Target, an HMA domain-containing protein from Lacinutrix (possibly one domain of a longer chain): MKAIVISKNAKEYTFIKDCIANTKGVSNLEVDIINNKFIFDFSTHNIIEGLREKLIAFGFVVEFIY
Starting binder, a nanobody: QVKLEESGGGLVQAGGSLRLSCAASGRTDDIFMIGWFRQTPGKERELVAAILLRTGTTHYADSVKGRFTISRDNAKSTVYLQMNSLKPEDTAVYYCAAILDSSRAYYWGPGTQVTVSS

Backbone model:
Amino acid sequence: MKAIVISKNAKEYTFIKDCIANTKGVSNLEVDIINNKFIFDFSTHNIIEGLREKLIAFGFVVEFIY
Amino acid sequence: QVKLEESGGGLVQAGGSLRLSCAASGRTDDIFMIGWFRQTPGKERELVAAILLRTGTTHYADSVKGRFTISRDNAKSTVYLQMNSLKPEDTAVYYCAAILDSSRAYYWGPGTQVTVSS
Repeated sequence: MKAIVISKNAKEYTFIKDCIANTKGVSNLEVDIINNKFIFDFSTHNIIEGLREKLIAFGFVVEFIY
Repeated sequence: QVKLEESGGGLVQAGGSLRLSCAASGRTDDIFMIGWFRQTPGKERELVAAILLRTGTTHYADSVKGRFTISRDNAKSTVYLQMNSLKPEDTAVYYCAAILDSSRAYYWGPGTQVTVSS
């Protein structure tokens, strides 16, 4: 299953990238800086929902498409 | 379960420094990230700084960037916030918070008061 995360705040990119990359069940992370996108594969909906909740809880403004 | 306990708050003059500690106990291996938040009466908690425990990657609010430093000591299960060049606007209750890897659970410390006098 494939997901896209959109973040319009470049100052947050490194932290968001590392959150995604260090989430179990996530693979094949690609960063498209020009289009403000993080593109990756995920194994279950619980993983992707958990990742979304972590980022929102700490106040990151992100959009998830999956 | 994870338990968090802040220490190091107090009264300090503007331009001064404080170092806050957030000691974690319990299932600390499961902690994904730790953040420092602050809250003034009548306002929502705001993120001050965050750290990923596995990588050491950090993030700062614009209002504290260059003045505050978040760091970790994984051997002690402790995260620090070094606060330099303090301003009266930094006066708040400071909380540490942890988010776990294996669940959606959040854990908050009881908070520590930081008061910066002019």

Numbering is sequential along each chain, so the binder's numbers won't match standard antibody schemes. All the structures and outcomes here were computed, not measured, and nobody has yet tested at the bench whether any of these designs bind.

The site on the target is a greasy patch with a charged rim. Phe15, Cys19, Ala57 and Phe58 come from helices and Phe60 from a loop, while Lys11, Glu12, Asp18, Glu53 and Lys54 supply the charge. In the starting model, the binder's Phe32 and Met33 (CDR1) packed against this patch along with Ala50, Leu52, Thr57 and His59 (CDR2) and Ile99 (CDR3). Framework residues Phe37 and Leu47 reached Phe58. Around the edge, the binder's Asp62 formed a salt bridge with Lys11, Thr57 hydrogen-bonded to Asp18, and Arg104 paired with Glu53 and hydrogen-bonded to Asn46. Tyr106 lay on Ala57.

Each variant below is compared with the baseline, meaning the best design up to that point.

## Variant 1

The substitutions were Phe32Val in CDR1, Ile51Gln and Leu52Glu in CDR2, and Ser103Glu in CDR3. Together they came out far behind in the prediction, so the baseline stayed put. Phe32 had packed on Cys19, Asn22 and Lys54, and Leu52 on Phe15, Asp18 and Cys19. The variant gave no reliable model of the complex, so its new contacts can't be read. A likely factor is Leu52Glu, which put a negative charge where a greasy side chain had sat beside the target's Asp18.

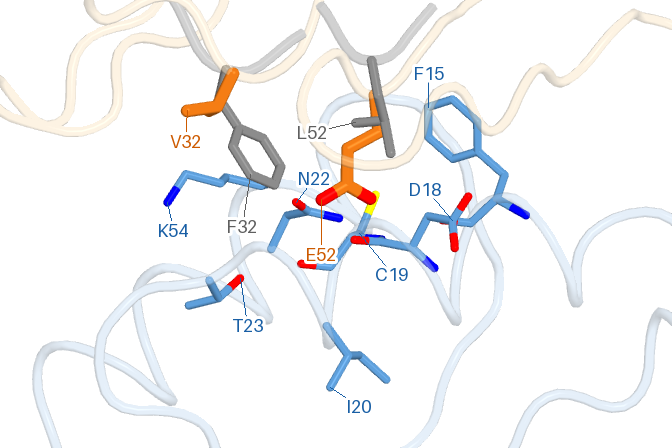
Phe32Val and Leu52Glu near the target's Phe15, Asp18, Cys19 and Lys54, laid onto the earlier pose, with old side chains gray, new ones orange and target residues blue. Here and below, any dashes link polar atoms that lie close in one sampled model; the discussion ignores those that don't recur across predictions.

## Variant 2

This one combined Phe32Met and Ile34Pro in CDR1 with Thr55Val in CDR2 and Arg104Gly in CDR3. It was computed to be strongly unfavorable and was dropped. Met32 kept Cys19 and Lys54 but lost Asn22, while positions 34 and 55 touched the target as lightly as before. Gly104 has no side chain, so the salt bridge with Glu53 and the hydrogen bond to Asn46 both vanished. That loss probably hurt, though the four changes can't be separated.

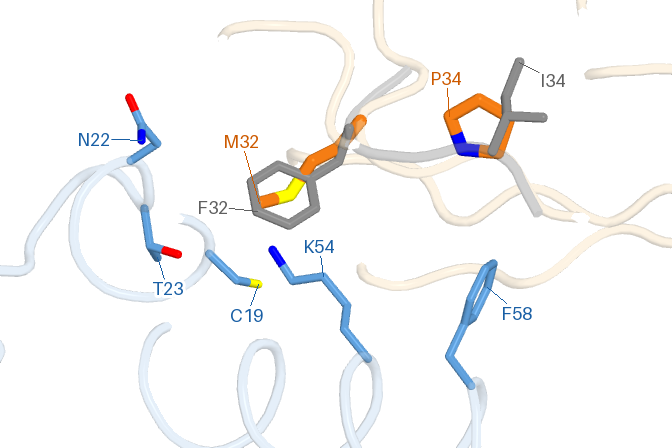
Phe32Met and Ile34Pro, with the target's Cys19, Asn22, Lys54 and Phe58.

## Variant 3

Thr57Val in CDR2 was paired with Asp101Glu in CDR3. The pair came out behind in the prediction, and the baseline was kept. Val57 still packed on Thr14, Phe15 and Asp18 but, lacking a hydroxyl, lost the hydrogen bond to Asp18. The binder's Thr55 picked up a bond to Asp18 instead, which evidently didn't make up the difference. Glu101 brushed Asn22 and Lys24 as well as Lys54.

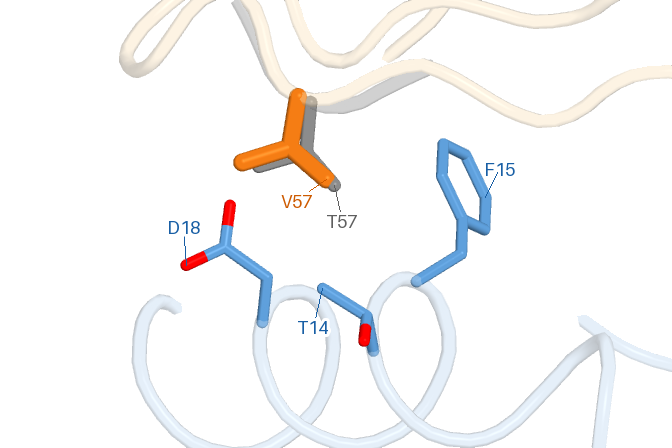
Thr57Val beside the target's Thr14, Phe15 and Asp18.

## Variant 4

Next came Ile34Leu in CDR1 with Thr57Ile in CDR2. Computed as highly unfavorable, it left the baseline unchanged. Ile57 lost both the hydrogen bond to Asp18 and the packing on Thr14, and again Thr55 took up a bond to Asp18. Met33 also came off Lys54. As with valine, a purely greasy side chain seems a poor match for the acidic Asp18, although Leu34, which still only grazed Phe58, may have contributed.

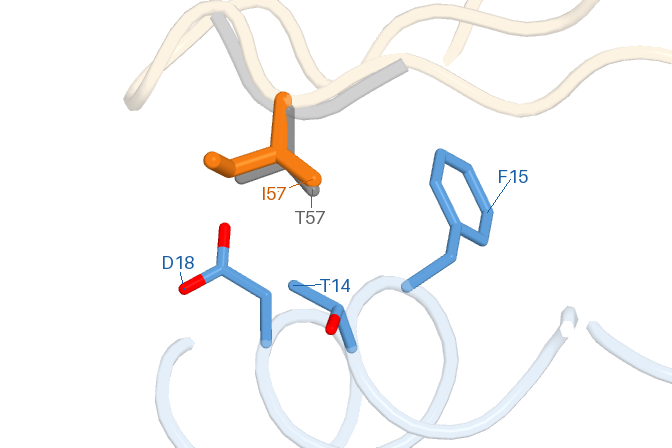
Thr57Ile beside the target's Thr14, Phe15 and Asp18.

## Variant 5

Here the substitutions were Ile34Met in CDR1 and Asp101Gln in CDR3. This variant came out ahead in the prediction and became the new baseline. Met34 touched Phe58 as lightly as Ile34 had. Gln101 made light contact with Asn22, Lys24 and Lys54, where Asp101 had reached only Lys54, and the binder's Ala97 now packed on Phe58. These are small shifts, and they don't really explain the gain or show which substitution earned it.

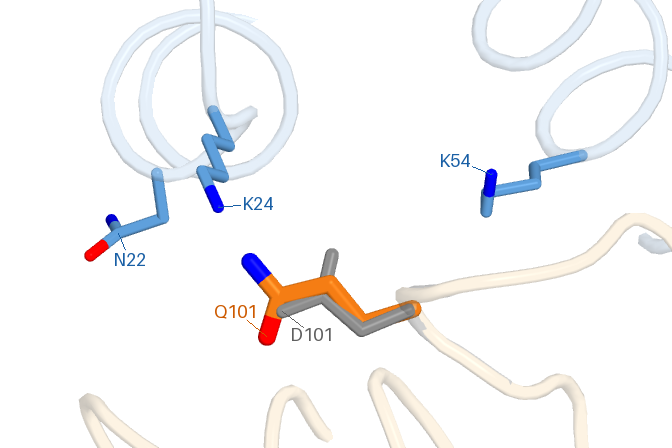
Asp101Gln near the target's Asn22, Lys24 and Lys54.

## Variant 6

Leu52Val in CDR2 was combined with Arg104Val in CDR3. The prediction put it far behind, so both were discarded. Val52 held on to Phe15 but lost Asp18 and Cys19, consistent with a side chain that is simply too short. Val104 still packed on Glu53 but gave up the salt bridge there and the hydrogen bond to Asn46. A new backbone hydrogen bond from Gln101 to Lys54 didn't rescue the pair.

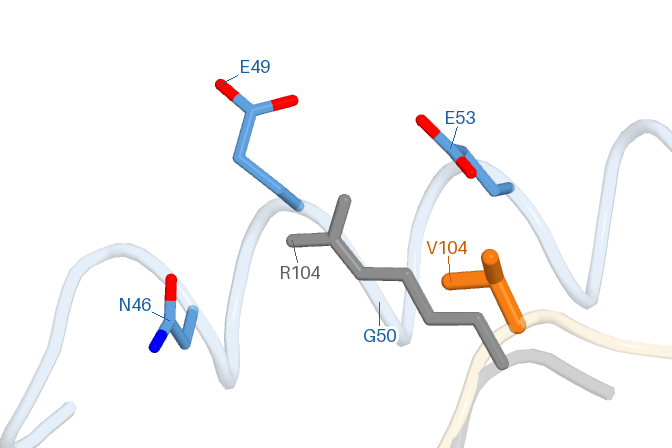
Arg104Val near the target's Asn46, Glu49, Gly50 and Glu53.

## Variant 7

The changes were Phe32Tyr in CDR1 and His59Asp in CDR2. Together they were computed to be very unfavorable, and the baseline held. Tyr32 actually gained hydrogen bonds, to Thr23 and to the backbone of Cys19, while losing its packing on Asn22. Asp59 kept Phe15 and Phe60 but sat close to the target's Glu12. Two like charges side by side probably repelled, though Tyr32 may share the blame.

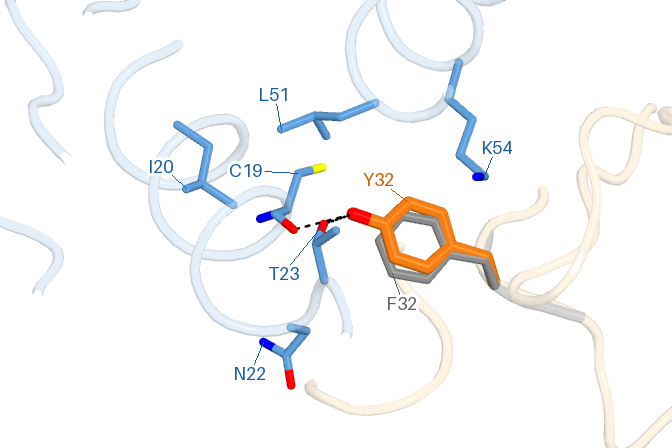
Phe32Tyr near the target's Cys19, Asn22, Thr23 and Lys54.

## Variant 8

Gly35Arg in CDR1 went in with Ile51Val in CDR2. The result was far behind in the prediction, and neither was kept. Both original residues had only light contact, Gly35 with Phe58 and Ile51 with Phe15. The variant's modeled pose was too uncertain to interpret, but a long, charged arginine replacing a glycine next to Phe58 is the likelier culprit.

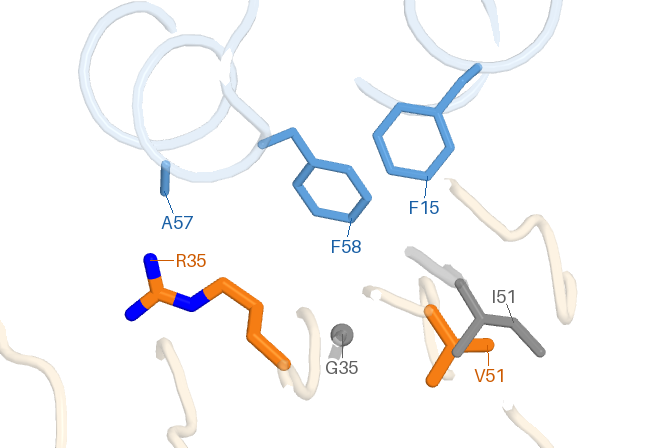
Gly35Arg and Ile51Val near the target's Phe15, Ala57 and Phe58.

## Variant 9

Four substitutions arrived together: Phe32Gly (CDR1), Ala50Pro (CDR2), and Ala97Val and Ser103Leu (CDR3). The set was computed to be heavily unfavorable, leaving the baseline as it was. Pro50 kept Phe15 and Phe58 and added Phe60, and Val97 stayed on Phe58. Gly32, however, lost everything Phe32 had held, and Leu103 no longer touched the target. The missing aromatic ring is the plainest loss.

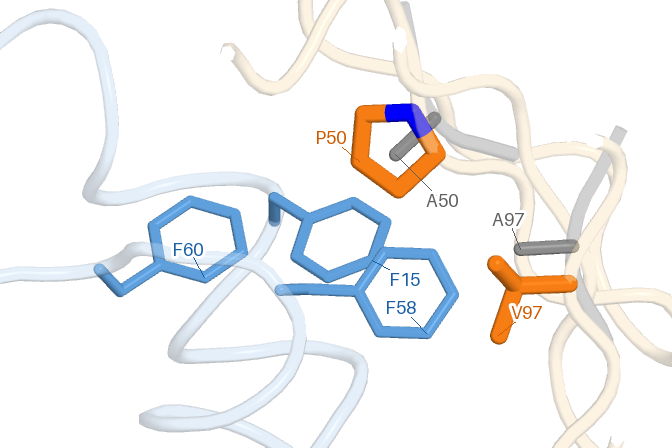
Ala50Pro and Ala97Val near the target's Phe15, Phe58 and Phe60.

## Variant 10

This variant carried Ile31Leu (CDR1), Thr55Ala (CDR2), and Ser102Asp and Ser103Gly (CDR3). It came out ahead in the prediction, so all four joined the baseline. Leu31, like Ile31, made no lasting contact. Ala55 let go of Asp18 but still grazed Asn22. Asp102 lightly touched Gly50, and Gly103 touched Gly50, Glu53 and Lys54. Gln101 gained a backbone hydrogen bond to Lys54, yet Arg104 lost its salt bridge with Glu53. The contacts pull both ways, so the cause of the gain stays open.

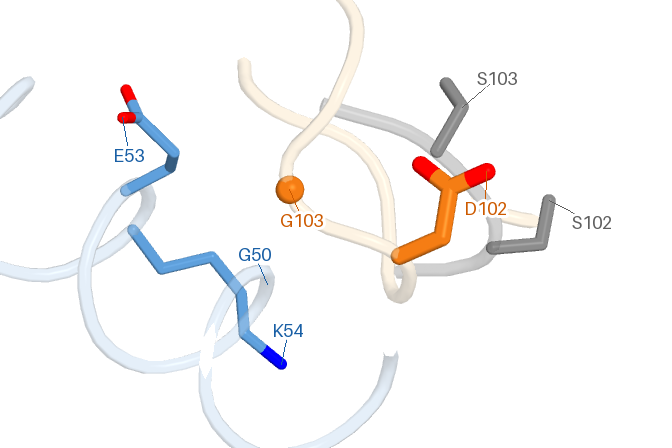
Ser102Asp and Ser103Gly near the target's Gly50, Glu53 and Lys54, with the old binder laid onto the new pose.

## Variant 11

Phe32Ile in CDR1 and Ile51Trp in CDR2 were joined by Leu100Tyr and Gln101Lys in CDR3. The prediction placed this far behind, and the baseline survived. No trustworthy pose came out of the modeling, so the contacts can't say what failed. One plausible problem is Lys101, which brought a positive charge to a spot near the target's Lys24 and Lys54.

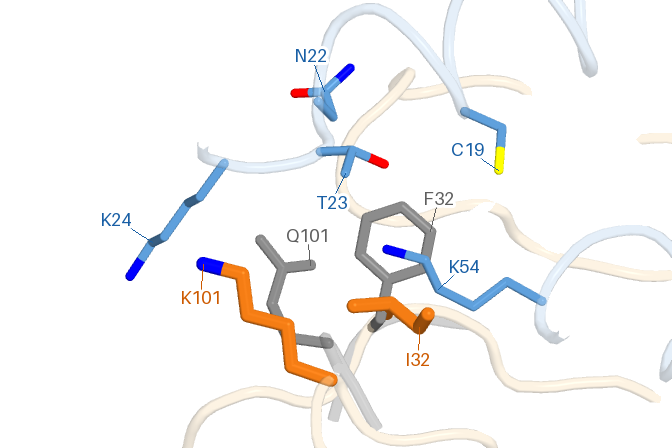
Phe32Ile and Gln101Lys near the target's Cys19, Asn22, Lys24 and Lys54, laid onto the earlier pose.

## Variant 12

The substitutions were His59Phe in CDR2 and Ala97Met, Ile99Trp and Gly103Asn in CDR3. They were computed to be unfavorable as a group and weren't adopted. Phe59 kept all of histidine's packing and added Lys11, and Met97 packed on Phe58. Trp99, though, lost Phe58, and Gln101 lost its backbone hydrogen bond to Lys54. Tryptophan's bulk may have disturbed CDR3, but that is only an inference.

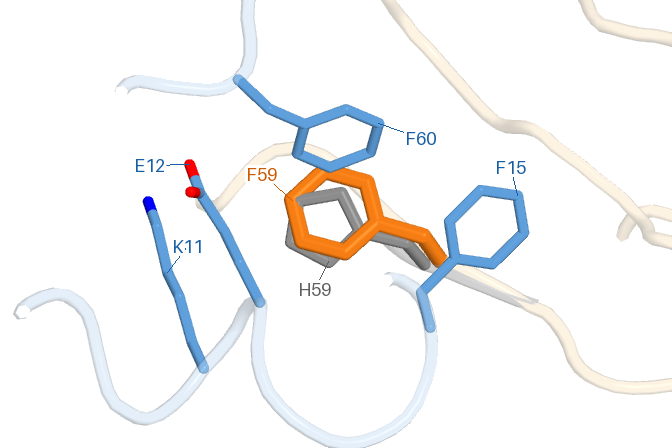
His59Phe near the target's Lys11, Glu12, Phe15 and Phe60.

## Variant 13

Two CDR2 neighbors changed here, Ala50Tyr and Leu52Val. The pair came out far behind in the prediction, and the baseline didn't move. On paper Tyr50 looked productive, with hydrogen bonds to Asp18 and to the backbone of Thr14 and Phe15. But it left Phe58, the whole pose shifted, and Phe32 and Met33 both lost packing. The large ring was probably too big for alanine's place.

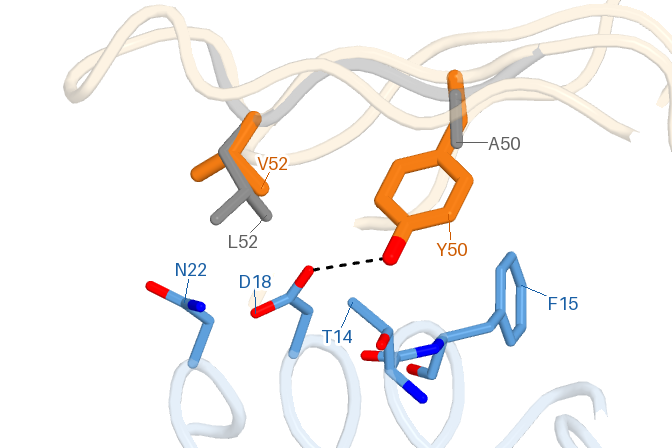
Ala50Tyr and Leu52Val near the target's Thr14, Phe15 and Asp18, with the old binder laid onto the new pose.

## Variant 14

Both changes were in CDR3: Gln101Ile and Gly103Ser. This was computed to be highly unfavorable, so the baseline carried on. Ile101 kept the backbone hydrogen bond to Lys54, as a backbone contact can when the side chain changes. Ser103 no longer touched Gly50 or Glu53, and Met33 lost Lys54. Packing gained by Arg104, Asp62 and Ala97 didn't compensate. These contacts don't account for so large a drop.

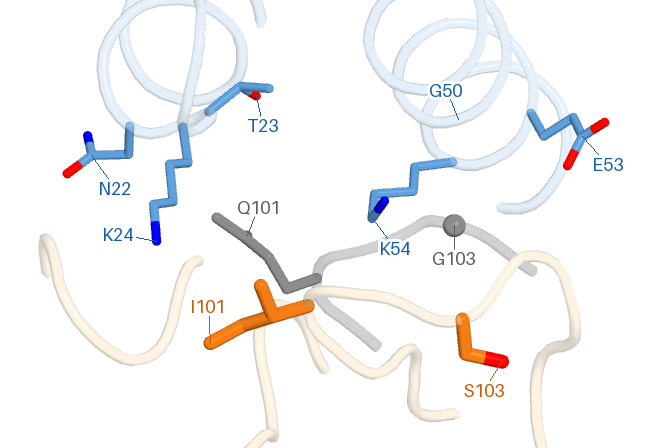
Gln101Ile and Gly103Ser near the target's Lys24, Gly50, Glu53 and Lys54.

## Variant 15

Ala50Val and Thr57Asn in CDR2 were combined with Leu100Gln and Gly103Tyr in CDR3. The prediction had it far behind, and nothing was retained. Val50 and Gln100 kept their old contacts, while Tyr103 lost touch with the target. Asn57 preserved the hydrogen bond to Asp18 but not the packing on Thr14 and Phe15. That suggests the hydrogen bond alone isn't enough at position 57.

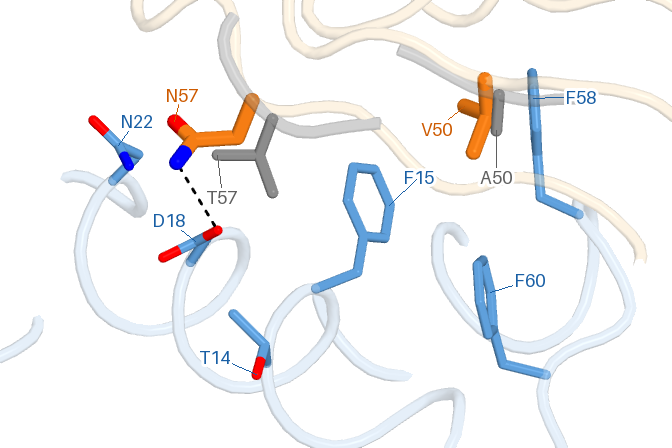
Ala50Val and Thr57Asn near the target's Thr14, Phe15, Asp18 and Phe58.

## Variant 16

Phe32Leu in CDR1 was tried with Ala55Leu in CDR2. It was computed to be strongly unfavorable, and the baseline remained. Leu32 held only Lys54, losing Cys19 and Asn22, as might be expected of a smaller side chain without a ring. Leu55 packed on Asp18 and Asn22, and Arg104 regained its salt bridge with Glu53, but neither offset the damage.

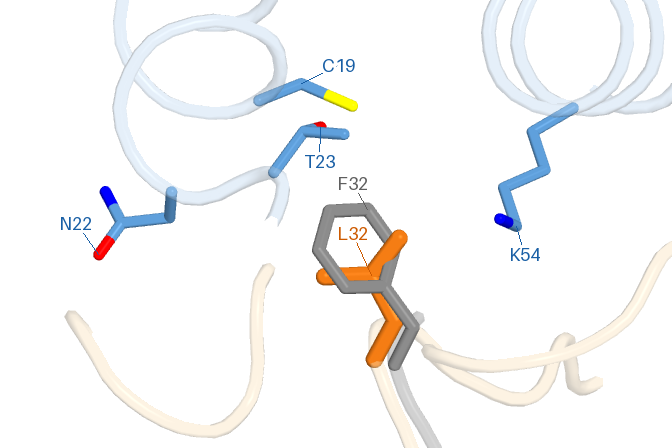
Phe32Leu near the target's Cys19, Asn22 and Lys54.

## Variant 17

His59Tyr in CDR2 came with Asp102Asn in CDR3. The two came out behind in the prediction and were set aside. Tyr59 kept histidine's contacts and added Lys11, and Leu47 reached Phe60. Asn102 lost the light touch on Gly50. More packing and a worse result don't fit together easily, so the contacts leave this one unexplained.

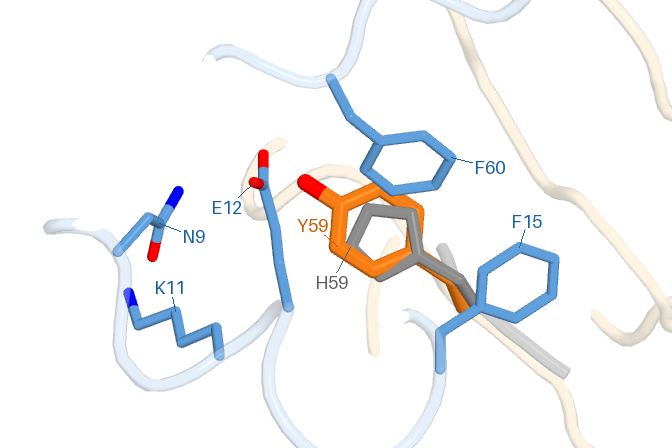
His59Tyr near the target's Lys11, Glu12, Phe15 and Phe60.

## Variant 18

The last pair was Arg104Ser and Tyr106Thr, both in CDR3. It came out ahead in the prediction and became the baseline. By this stage Arg104 held only a hydrogen bond to Asn46, its salt bridge having gone with variant 10, and Ser104 made no lasting contact. Thr106 merely grazed Ala57, where Tyr106 had packed. Leu47 gained packing on Phe60. Perhaps little was lost by trimming a long side chain that was no longer paired with Glu53.

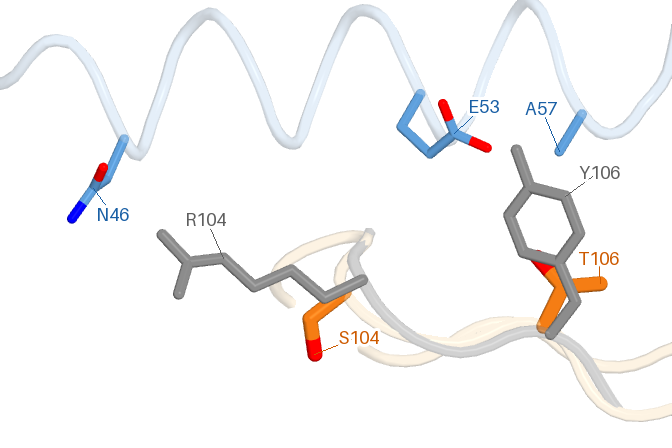
Arg104Ser and Tyr106Thr near the target's Asn46, Glu53 and Ala57.

## Where it ended up

The overall best was the design from variant 18, predicted to be far better than the start. It carries Ile31Leu, Ile34Met, Thr55Ala, Asp101Gln, Ser102Asp, Ser103Gly, Arg104Ser and Tyr106Thr.

Final binder: QVKLEESGGGLVQAGGSLRLSCAASGRTDDLFMMGWFRQTPGKERELVAAILLRAGTTHYADSVKGRFTISRDNAKSTVYLQMNSLKPEDTAVYYCAAILQDGSATYWGPGTQVTVSS

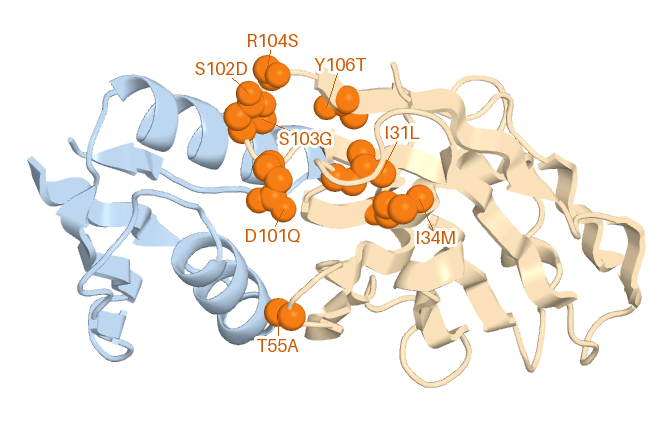
The whole final complex, with the target pale blue, the binder pale orange and the side chains that differ from the start as orange spheres.

## What this target wants from a binder

The predictions favor a greasy, well-fitted center. Phenylalanine at 32 is the best supported choice: Val, Met, Tyr, Gly, Ile and Leu all fell far behind, though always alongside other changes. Leucine at 52 suits Phe15, Asp18 and Cys19, where valine came up short and glutamate fared no better. Position 50 favors small alanine, since Pro, Tyr and Val all lost out in mixed company.

Position 57 favors threonine, which both packs and hydrogen-bonds to Asp18. Val and Ile lost the bond, and Asn lost much of the packing. Histidine at 59 outlasted Asp, Phe and Tyr, and a negative charge near Glu12 looks especially unwise. Asp62 kept its salt bridge with Lys11 in the final model and was never varied.

CDR3 lessons are softer. Gln101 was favored over Asp, and Glu, Lys and Ile didn't help. Glycine at 103 did better than the bulkier or polar options tried after it. Arg104 is context-dependent: removing it accompanied large losses while it was paired with Glu53, and a gain once that pairing had gone. Avoid crowding the center, burying charge there, or counting contacts as proof, because several variants gained contacts and were still predicted to be worse.